# Reading a minibinder interface on a HEAT-like repeat protein, swap by swap

The target is the PBS lyase HEAT-like repeat protein from Methanoregulaceae, possibly just one domain of it. Proteins of this family are built from stacked pairs of helices, and here the binder sits mostly against those helices.

Target sequence: MTGHLLGVAEKTSTDIVQSIMELGKKGQPAVDFLLLALKDEDKRIRIAAAHALGEIGDRRSVEPLISMLADRDRDIRFISASALGMIGDPRATEPLASACADENCFVRITAKEALARLSCRH

The starting design is an 83-residue minibinder.

Starting binder sequence: SVDEELDEALSQIYKLIGGLDEEFRERFEERLEEFLEKFAEAESEEEKEELILKFLSKFLKMLFFFRFFFGGEGEEEEEEEEQ

This is the structural model for those sequences.
């Protein structure tokens, strides 16, 4: 985490998350930082980072996001499926197909949408 | 089926929306009602599935982000007062 963006004593988790989403707008230069943020102890930061990486579309995020499809937390599975759909890398095809049978209906719906986006290229 | 998938999702959606402050809840309910009207007008399973994949998935992403980034901590206090 950059101390300047997150070092203000008054910042809340919401402010930190907004800072991460703003960082994602910088594109490729932010990828290394966002990949680290995927492992943050704060779930909201992990979610924001996954979304930002999906928006950037850098292939370096594909394998970490695939790993998150197996997370015990349904919210993490949800956001990773969404991000993988945005990236569109075919490496996510089999993992997303598995997520279409997820126990959580939101995860199933977003995984189906993501898979449909990948499949329309054939 | 598509209808069963939607019914399950709606049950969870209304629970999440019910936890929001009234002004935001009404906004999400209005968008959801717009979707449900289009879904009810759909004539084929393909139309219904397309509505779910395009409209409902986008709605879920917005609701998801709103719950995590704009309204999370205030919910418990309001629910406590109602009980």
């Amino acid at each position: 985490m950059t101390g300047h963006l997150l070092g203000v004593a008054e910042k809340t988790s919401t402010d930190i998350v907004q800072s991460i989403m703003e960082l994602g707008k910088k594109g490729q230069p932010a990828v290394d930082f966002l990949l680290l943020a995927l492992k943050d102890e704060d779930k909201r930061i992990r979610i924001a980072a996954a979304h930002a990486l999906g928006e950037i579309g850098d292939r370096r995020s594909v394998e970490p996001l695939i790993s998150m499809l197996a997370d015990r937390d349904r919210d993490i599975r949800f956001i990773s499926a969404s991000a993988l759909g945005m990236i569109g890398d075919p490496r996510a095809t089999e993992p997303l197909a598995s997520a279409c049978a997820d126990e959580n209906c939101f995860v199933r719906i977003t995984a189906k949408e993501a898979l449909a986006r990948l499949s329309c290229r054939h | 089926s598509v209808d069963e998938e939607l019914d399950e999702a709606l049950s969870q959606i209304y629970k999440l929306i019910g936890g929001l402050d009234e002004e935001f809840r009404e906004r999400f309910e209005e968008r959801l009602e717009e979707f449900l009207e289009k879904f009810a007008e759909a004539e084929s399973e393909e139309e219904k599935e397309e509505l779910i994949l395009k409209f409902l998935s986008k709605f879920l992403k917005m609701l998801f982000f709103f719950r995590f980034f704009f309204g999370g901590e205030g919910e418990e206090e309001e629910e406590e007062e109602e009980q």

Two binder helices do most of the work. On helix 1, binder E5 and E8 form salt bridges with target R108, and E5 also reaches K112. Further along, binder Q12, I13 and L16 lie on target F106. On helix 3, binder L60 covers target F78, F106 and I109, while F64, F65, F68 and F69 spread over a patch that includes I47, H51, D75 and I79. Binder K61 pairs with target E113.

Nobody has measured any of this: the structures and the binding effects are all computer predictions. Each mutant below is compared with the parent sequence, meaning the best version so far.

## The two contact helices

Start with L to F at position 53, on binder helix 3. This swap is predicted to strongly destabilize the complex, so the parent sequence stays. L53 rests on target K112 and E113, and F53 still does. The changes are nearby: binder K61 trades its salt bridge with target E113 for a hydrogen bond to S82, and binder F69 loses A48. Perhaps the larger ring is harder to fit here, though the contacts only hint at that.

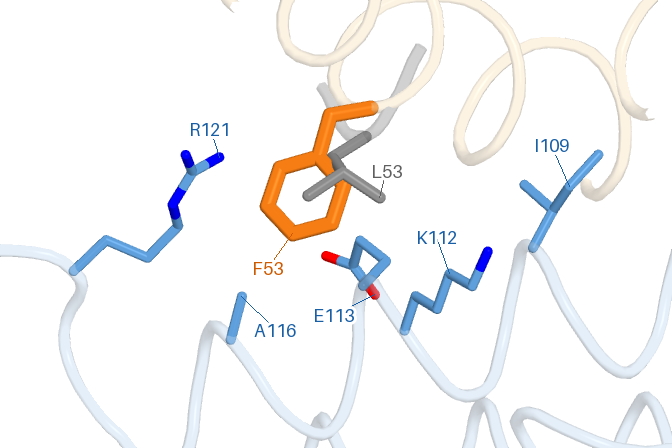
Binder L53F in close-up, with the old side chain in gray, the new one in orange and target residues I109, K112, E113, A116 and R121 in blue. Each close-up shows one of several predicted models, with close polar atoms joined by dashes; the text goes by what most predictions agree on, which may be fewer bonds.

Next comes F to K at position 68, also on helix 3. The mutant is predicted to destabilize the complex severely and is dropped. In the parent, F68 packs against target K43, I47 and D75, and its backbone hydrogen-bonds to R44. With K68, the model no longer settles on a clear way of binding. A likely reason is charge: the new lysine arrives beside target K43 and R44, which are also positive.

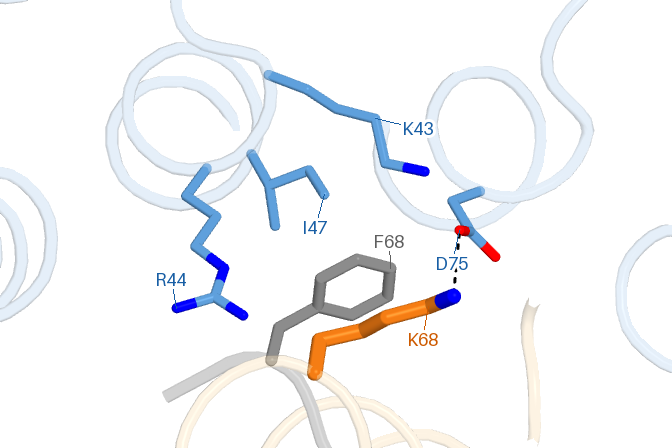
Binder F68K in close-up, with target residues K43, R44, I47 and D75.

On helix 1, take A to E at position 9. It is predicted to destabilize the complex by a wide margin, and the parent sequence is unchanged. A9 is small and makes only light contact with target C105, F106 and I109. E9 leaves the model without a dependable binding arrangement. Putting a larger, charged side chain against this mostly nonpolar spot is probably costly.

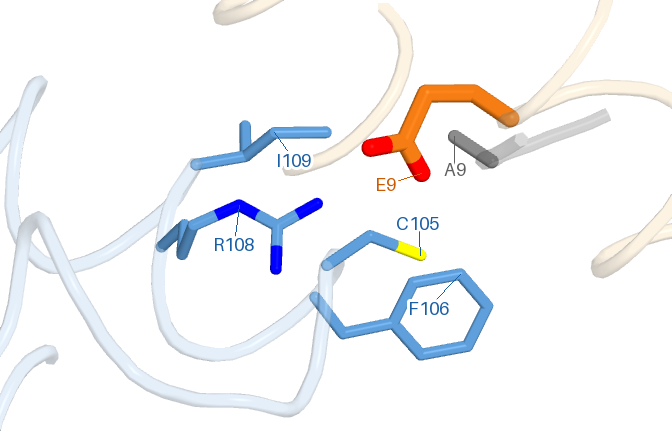
Binder A9E laid onto the earlier design's pose, with target residues C105, F106, R108 and I109.

Position 5, near the start of helix 1, goes from E to M. Again the complex is predicted to be greatly destabilized, and the swap is not kept. E5 forms salt bridges with target R108 and K112. Methionine has no charge to offer these two basic residues, which may be why the prediction for M5 shows no well-defined interface.

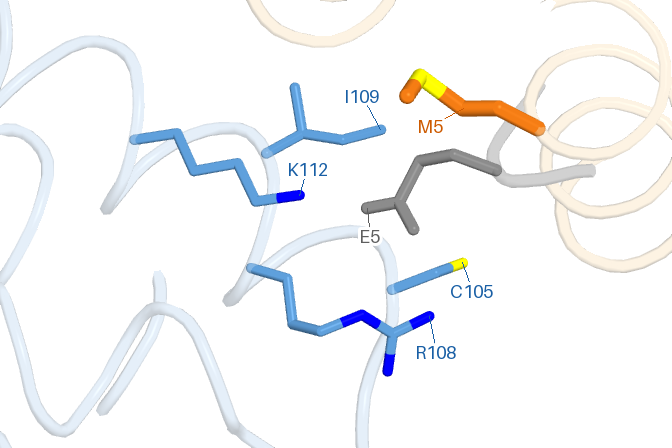
Binder E5M laid onto the earlier design's pose, with target residues C105, R108, I109 and K112.

## The F78 and F106 patch and its surroundings

Now L to W at position 60, in the middle of helix 3. This mutant is predicted to destabilize the complex, clearly but less drastically than the ones above, and the parent sequence holds. L60 touches target F78, F106 and I109; W60 keeps the two phenylalanines but loses I109. Around it, binder L16 comes off F106 and S57 off E113, although A9 and L53 pick up contacts. The bulk of tryptophan may be too much for this site.

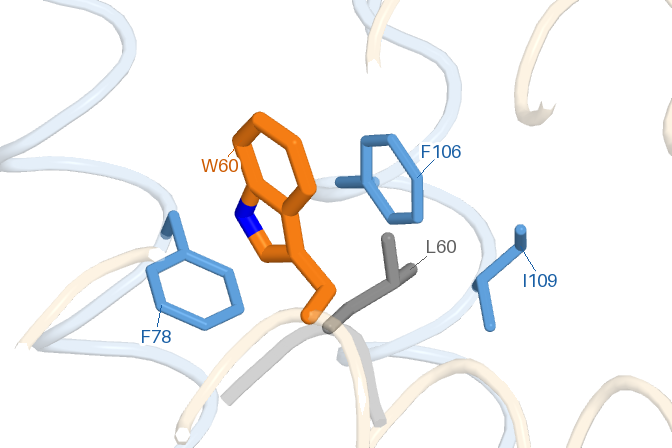
Binder L60W in close-up, with target residues F78, F106 and I109.

F to T at position 69, toward the end of helix 3, is also predicted to destabilize the complex, by a plain margin. The parent keeps F69, which packs on target V17, M21, I47 and A48. T69 has only faint contact with T14, Q18 and M21. A small, polar side chain probably can't replace the broad nonpolar surface of the ring.

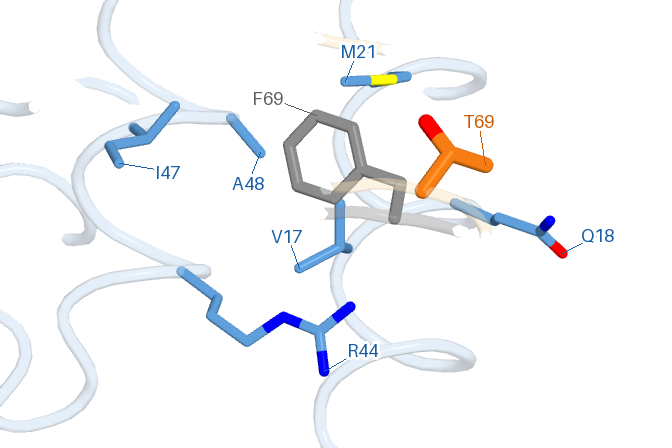
Binder F69T in close-up, with target residues V17, Q18, M21, R44, I47 and A48.

Position 60 comes up again, this time from L to A. The swap is predicted to destabilize the complex strongly, and L60 remains. A60 still meets target F78 and F106 but not I109, and the whole binder shifts. On helix 1, E5 loses its salt bridge with target R108, E8 leaves C105 and Q12 leaves F106. Alanine is probably too small to fill the space that leucine does.

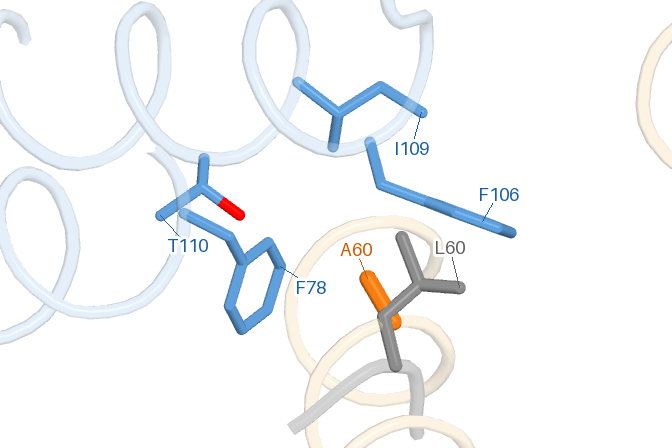
Binder L60A in close-up, with target residues F78, F106, I109 and T110.

Back on helix 1, Q to K at position 12 is predicted to be heavily destabilizing, so it goes no further. Q12 is polar but uncharged, and it lies on target C105 and F106. For K12 the model finds no convincing placement of the binder. A full positive charge may simply suit these two residues less well than a neutral side chain.

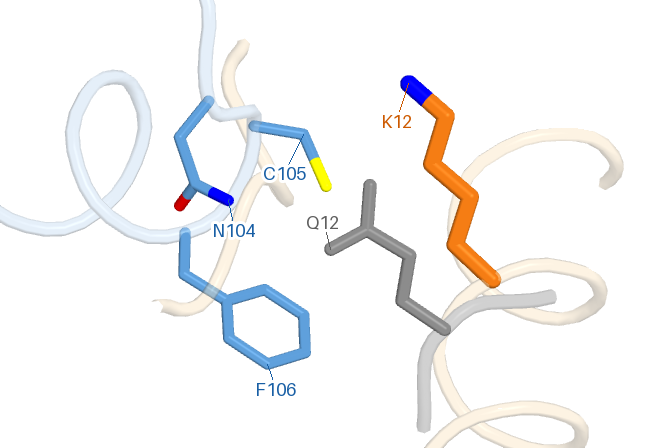
Binder Q12K laid onto the earlier design's pose, with target residues N104, C105 and F106.

L to I at position 56 on helix 3 looks like a gentle swap. Even so, it is predicted to destabilize the complex strongly, and the parent sequence stands. L56 only grazes target I109, while I56 packs on it properly. In exchange, binder L60 loses I109 and K61 loses its salt bridge with E113. The contacts don't account for so large an effect.

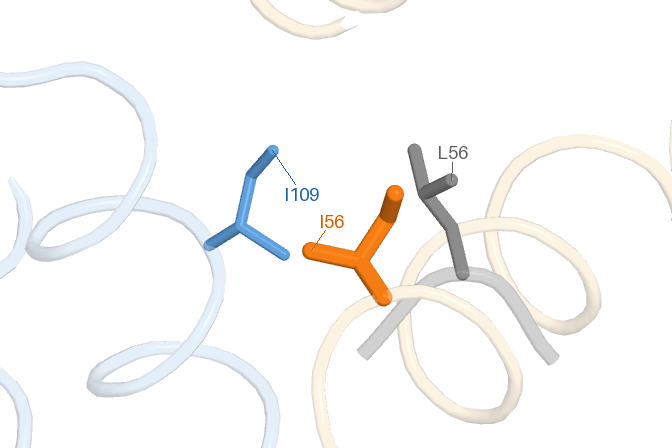
Binder L56I in close-up, with target residue I109.

## Loops, the start of helix 1 and the R44 side

L to M at position 20, in a binder loop, is predicted to stabilize the complex. M20 is carried forward into a new parent sequence. Neither leucine nor methionine has a lasting contact with the target here, so the modelled interface gives no reason for the gain.

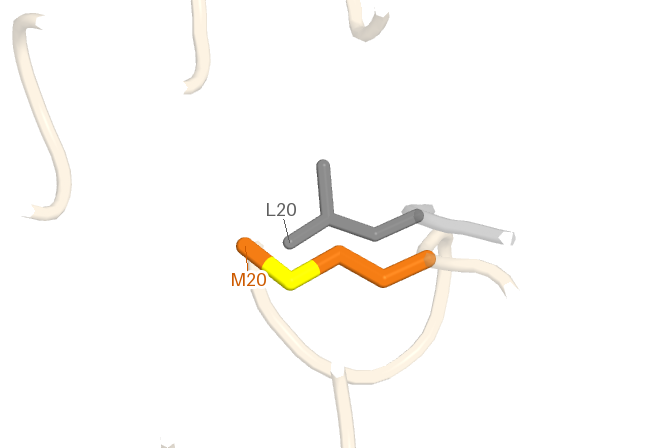
Binder L20M in close-up, where no target residue is near enough to be drawn.

With M20 in place, position 5 goes from E to D. The mutant is predicted to destabilize the complex greatly, and E5 stays. This is surprising on paper, since D5 keeps the salt bridges with target R108 and K112 and adds contact with I109. Binder I52 does lose I109. The shorter acid may fit less well, but the listed contacts don't settle it.

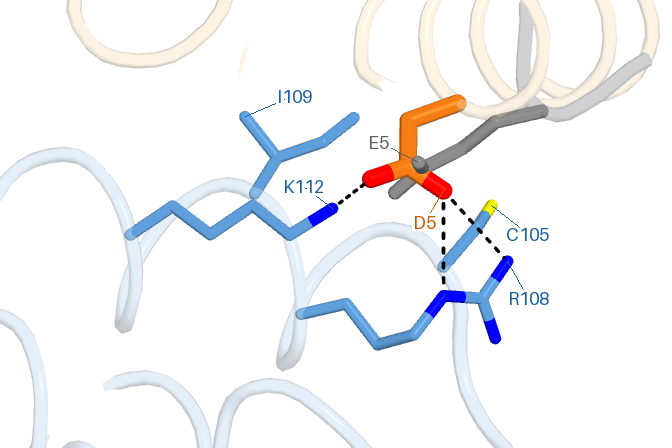
Binder E5D in close-up, with target residues C105, R108, I109 and K112.

E to N at position 73, in the loop after helix 3, is predicted to leave stability about where it was, and the parent sequence is retained. Neither side chain has a steady contact with the target, which fits the small effect of removing this charge.

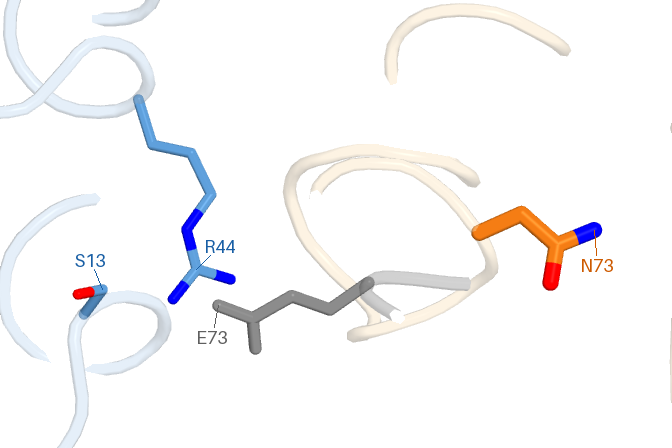
Binder E73N in close-up, with target residues S13 and R44.

At position 68 the swap is now F to L. It is predicted to neither stabilize nor destabilize the complex noticeably, and F68 stays in the parent. The ring's packing on target K43, I47 and D75 is gone, while the backbone of L68 hydrogen-bonds to R44. These changes may offset each other.

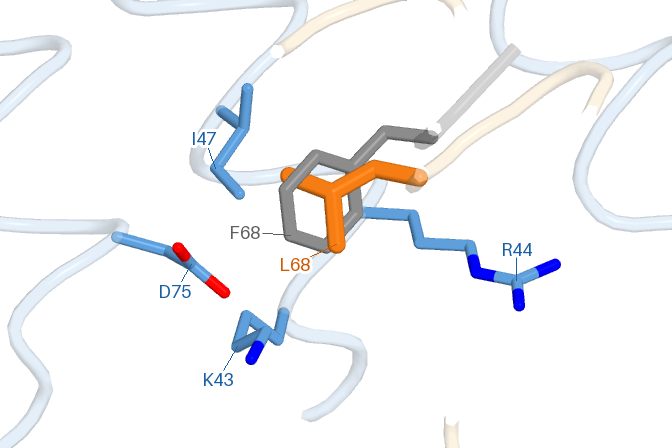
Binder F68L in close-up, with target residues K43, R44, I47 and D75.

The same position then goes from F to I, and this mutant is predicted to stabilize the complex. I68 joins M20 in the new parent sequence. It packs on target I47 and D75, and its backbone hydrogen-bonds to R44. The binder also shifts a little way from its old pose, with F69 reaching R44 and F70 reaching V8. A compact nonpolar side chain seems to suit this spot, but leucine is one too, so that alone can't explain the gain.

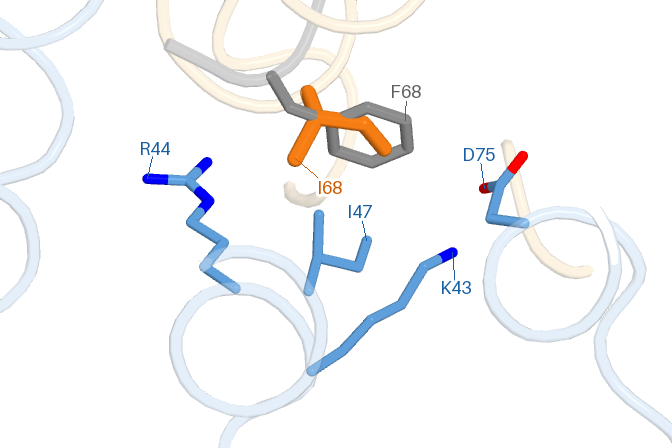
Binder F68I in close-up, with target residues K43, R44, I47 and D75.

## From the 74 loop back to helix 3

G to F at position 74, in the loop before helix 4, is predicted to have little effect on the complex, and G74 is kept. F74 finds no steady partner on the target. Elsewhere, binder I68 gains contact with target R44, F70 lets go of V8 and A9, and E78 is no longer close to the like-charged D75. The gains and losses may roughly cancel.

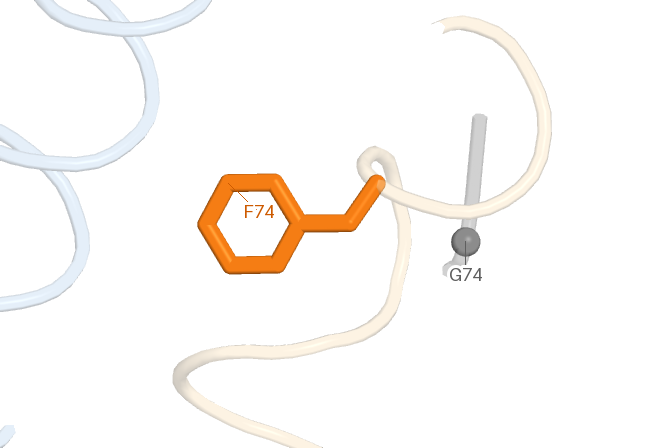
Binder G74F, with the old binder laid onto the new pose and no target residue near enough to be drawn.

F to V at position 64 on helix 3 is predicted to destabilize the complex plainly, so the parent sequence does not change. F64 spans target I47, D75, F78 and I79. V64 keeps only F78 from that set and adds F106. Valine is smaller and has no ring, and it probably covers too little of this patch.

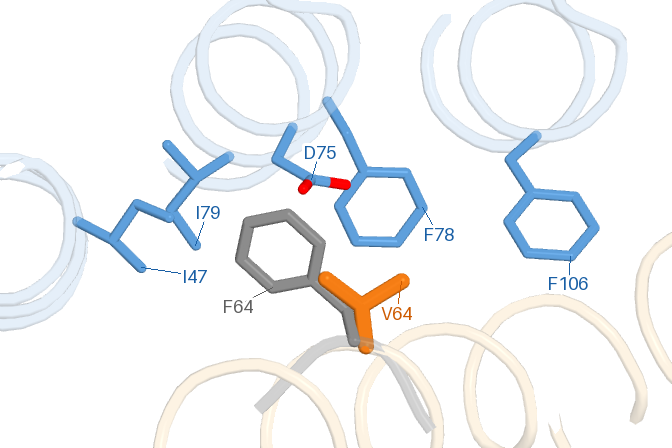
Binder F64V in close-up, with target residues I47, D75, F78, I79 and F106.

Finally, L to I at position 60 is predicted to leave the complex about as stable as before, and L60 stays. I60 holds on to all three of its partners, target F78, F106 and I109. The two side chains are alike in size and polarity, which fits the near-tie.

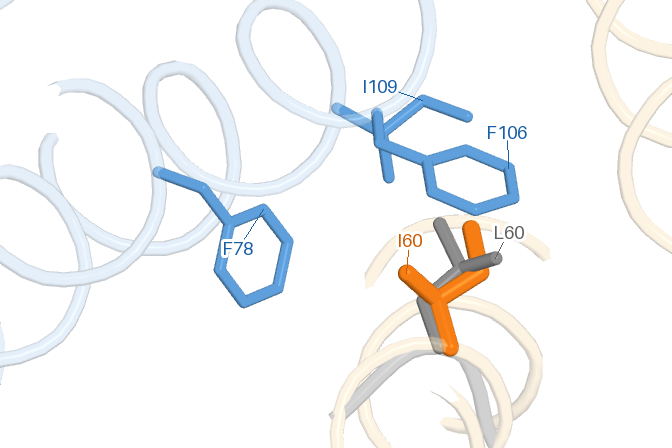
Binder L60I in close-up, with target residues F78, F106 and I109.

The overall best is therefore the starting design with two swaps, L to M at position 20 and F to I at position 68. It is predicted to bind better than the start.

Final binder sequence: SVDEELDEALSQIYKLIGGMDEEFRERFEERLEEFLEKFAEAESEEEKEELILKFLSKFLKMLFFFRIFFGGEGEEEEEEEEQ

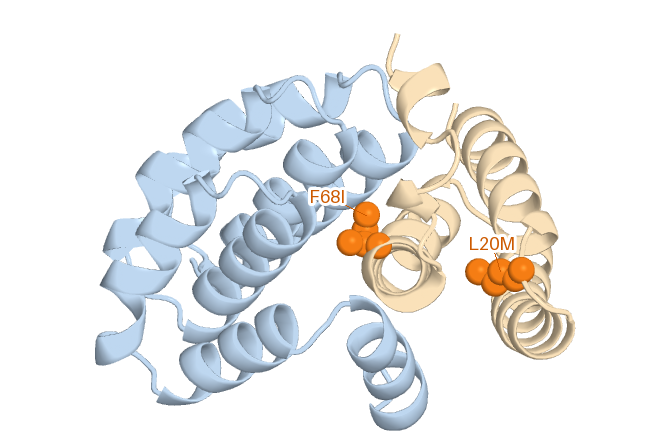
The whole final complex, with the target in pale blue, the binder in pale orange and the side chains that differ from the start as orange spheres.

## What this target wants from a binder

The predictions favor a nonpolar helix 3 laid over the target's own nonpolar patches. Position 60 does best with a mid-sized aliphatic side chain over F78, F106 and I109: leucine and isoleucine come out about level, tryptophan is worse and alanine much worse. Positions 64 and 69 favor phenylalanine over the smaller valine and threonine tried there. Position 68 favors isoleucine, with leucine and phenylalanine close to each other behind it, and lysine is best avoided beside K43 and R44.

Helix 1 needs its acid at position 5, facing R108 and K112. Glutamate is favored there over both methionine and aspartate, so charge matters but is apparently not enough. Close to C105 and F106, the predictions favor small alanine at position 9 and neutral glutamine at position 12, and count against the charged side chains tried at each.

Leucine is also favored at positions 53 and 56, though the contacts explain this poorly. The gain from methionine at position 20 is just as unexplained, so it is a weak basis for a general rule. Positions 73 and 74 appear tolerant of the single swap tried at each, and neither touches the target steadily.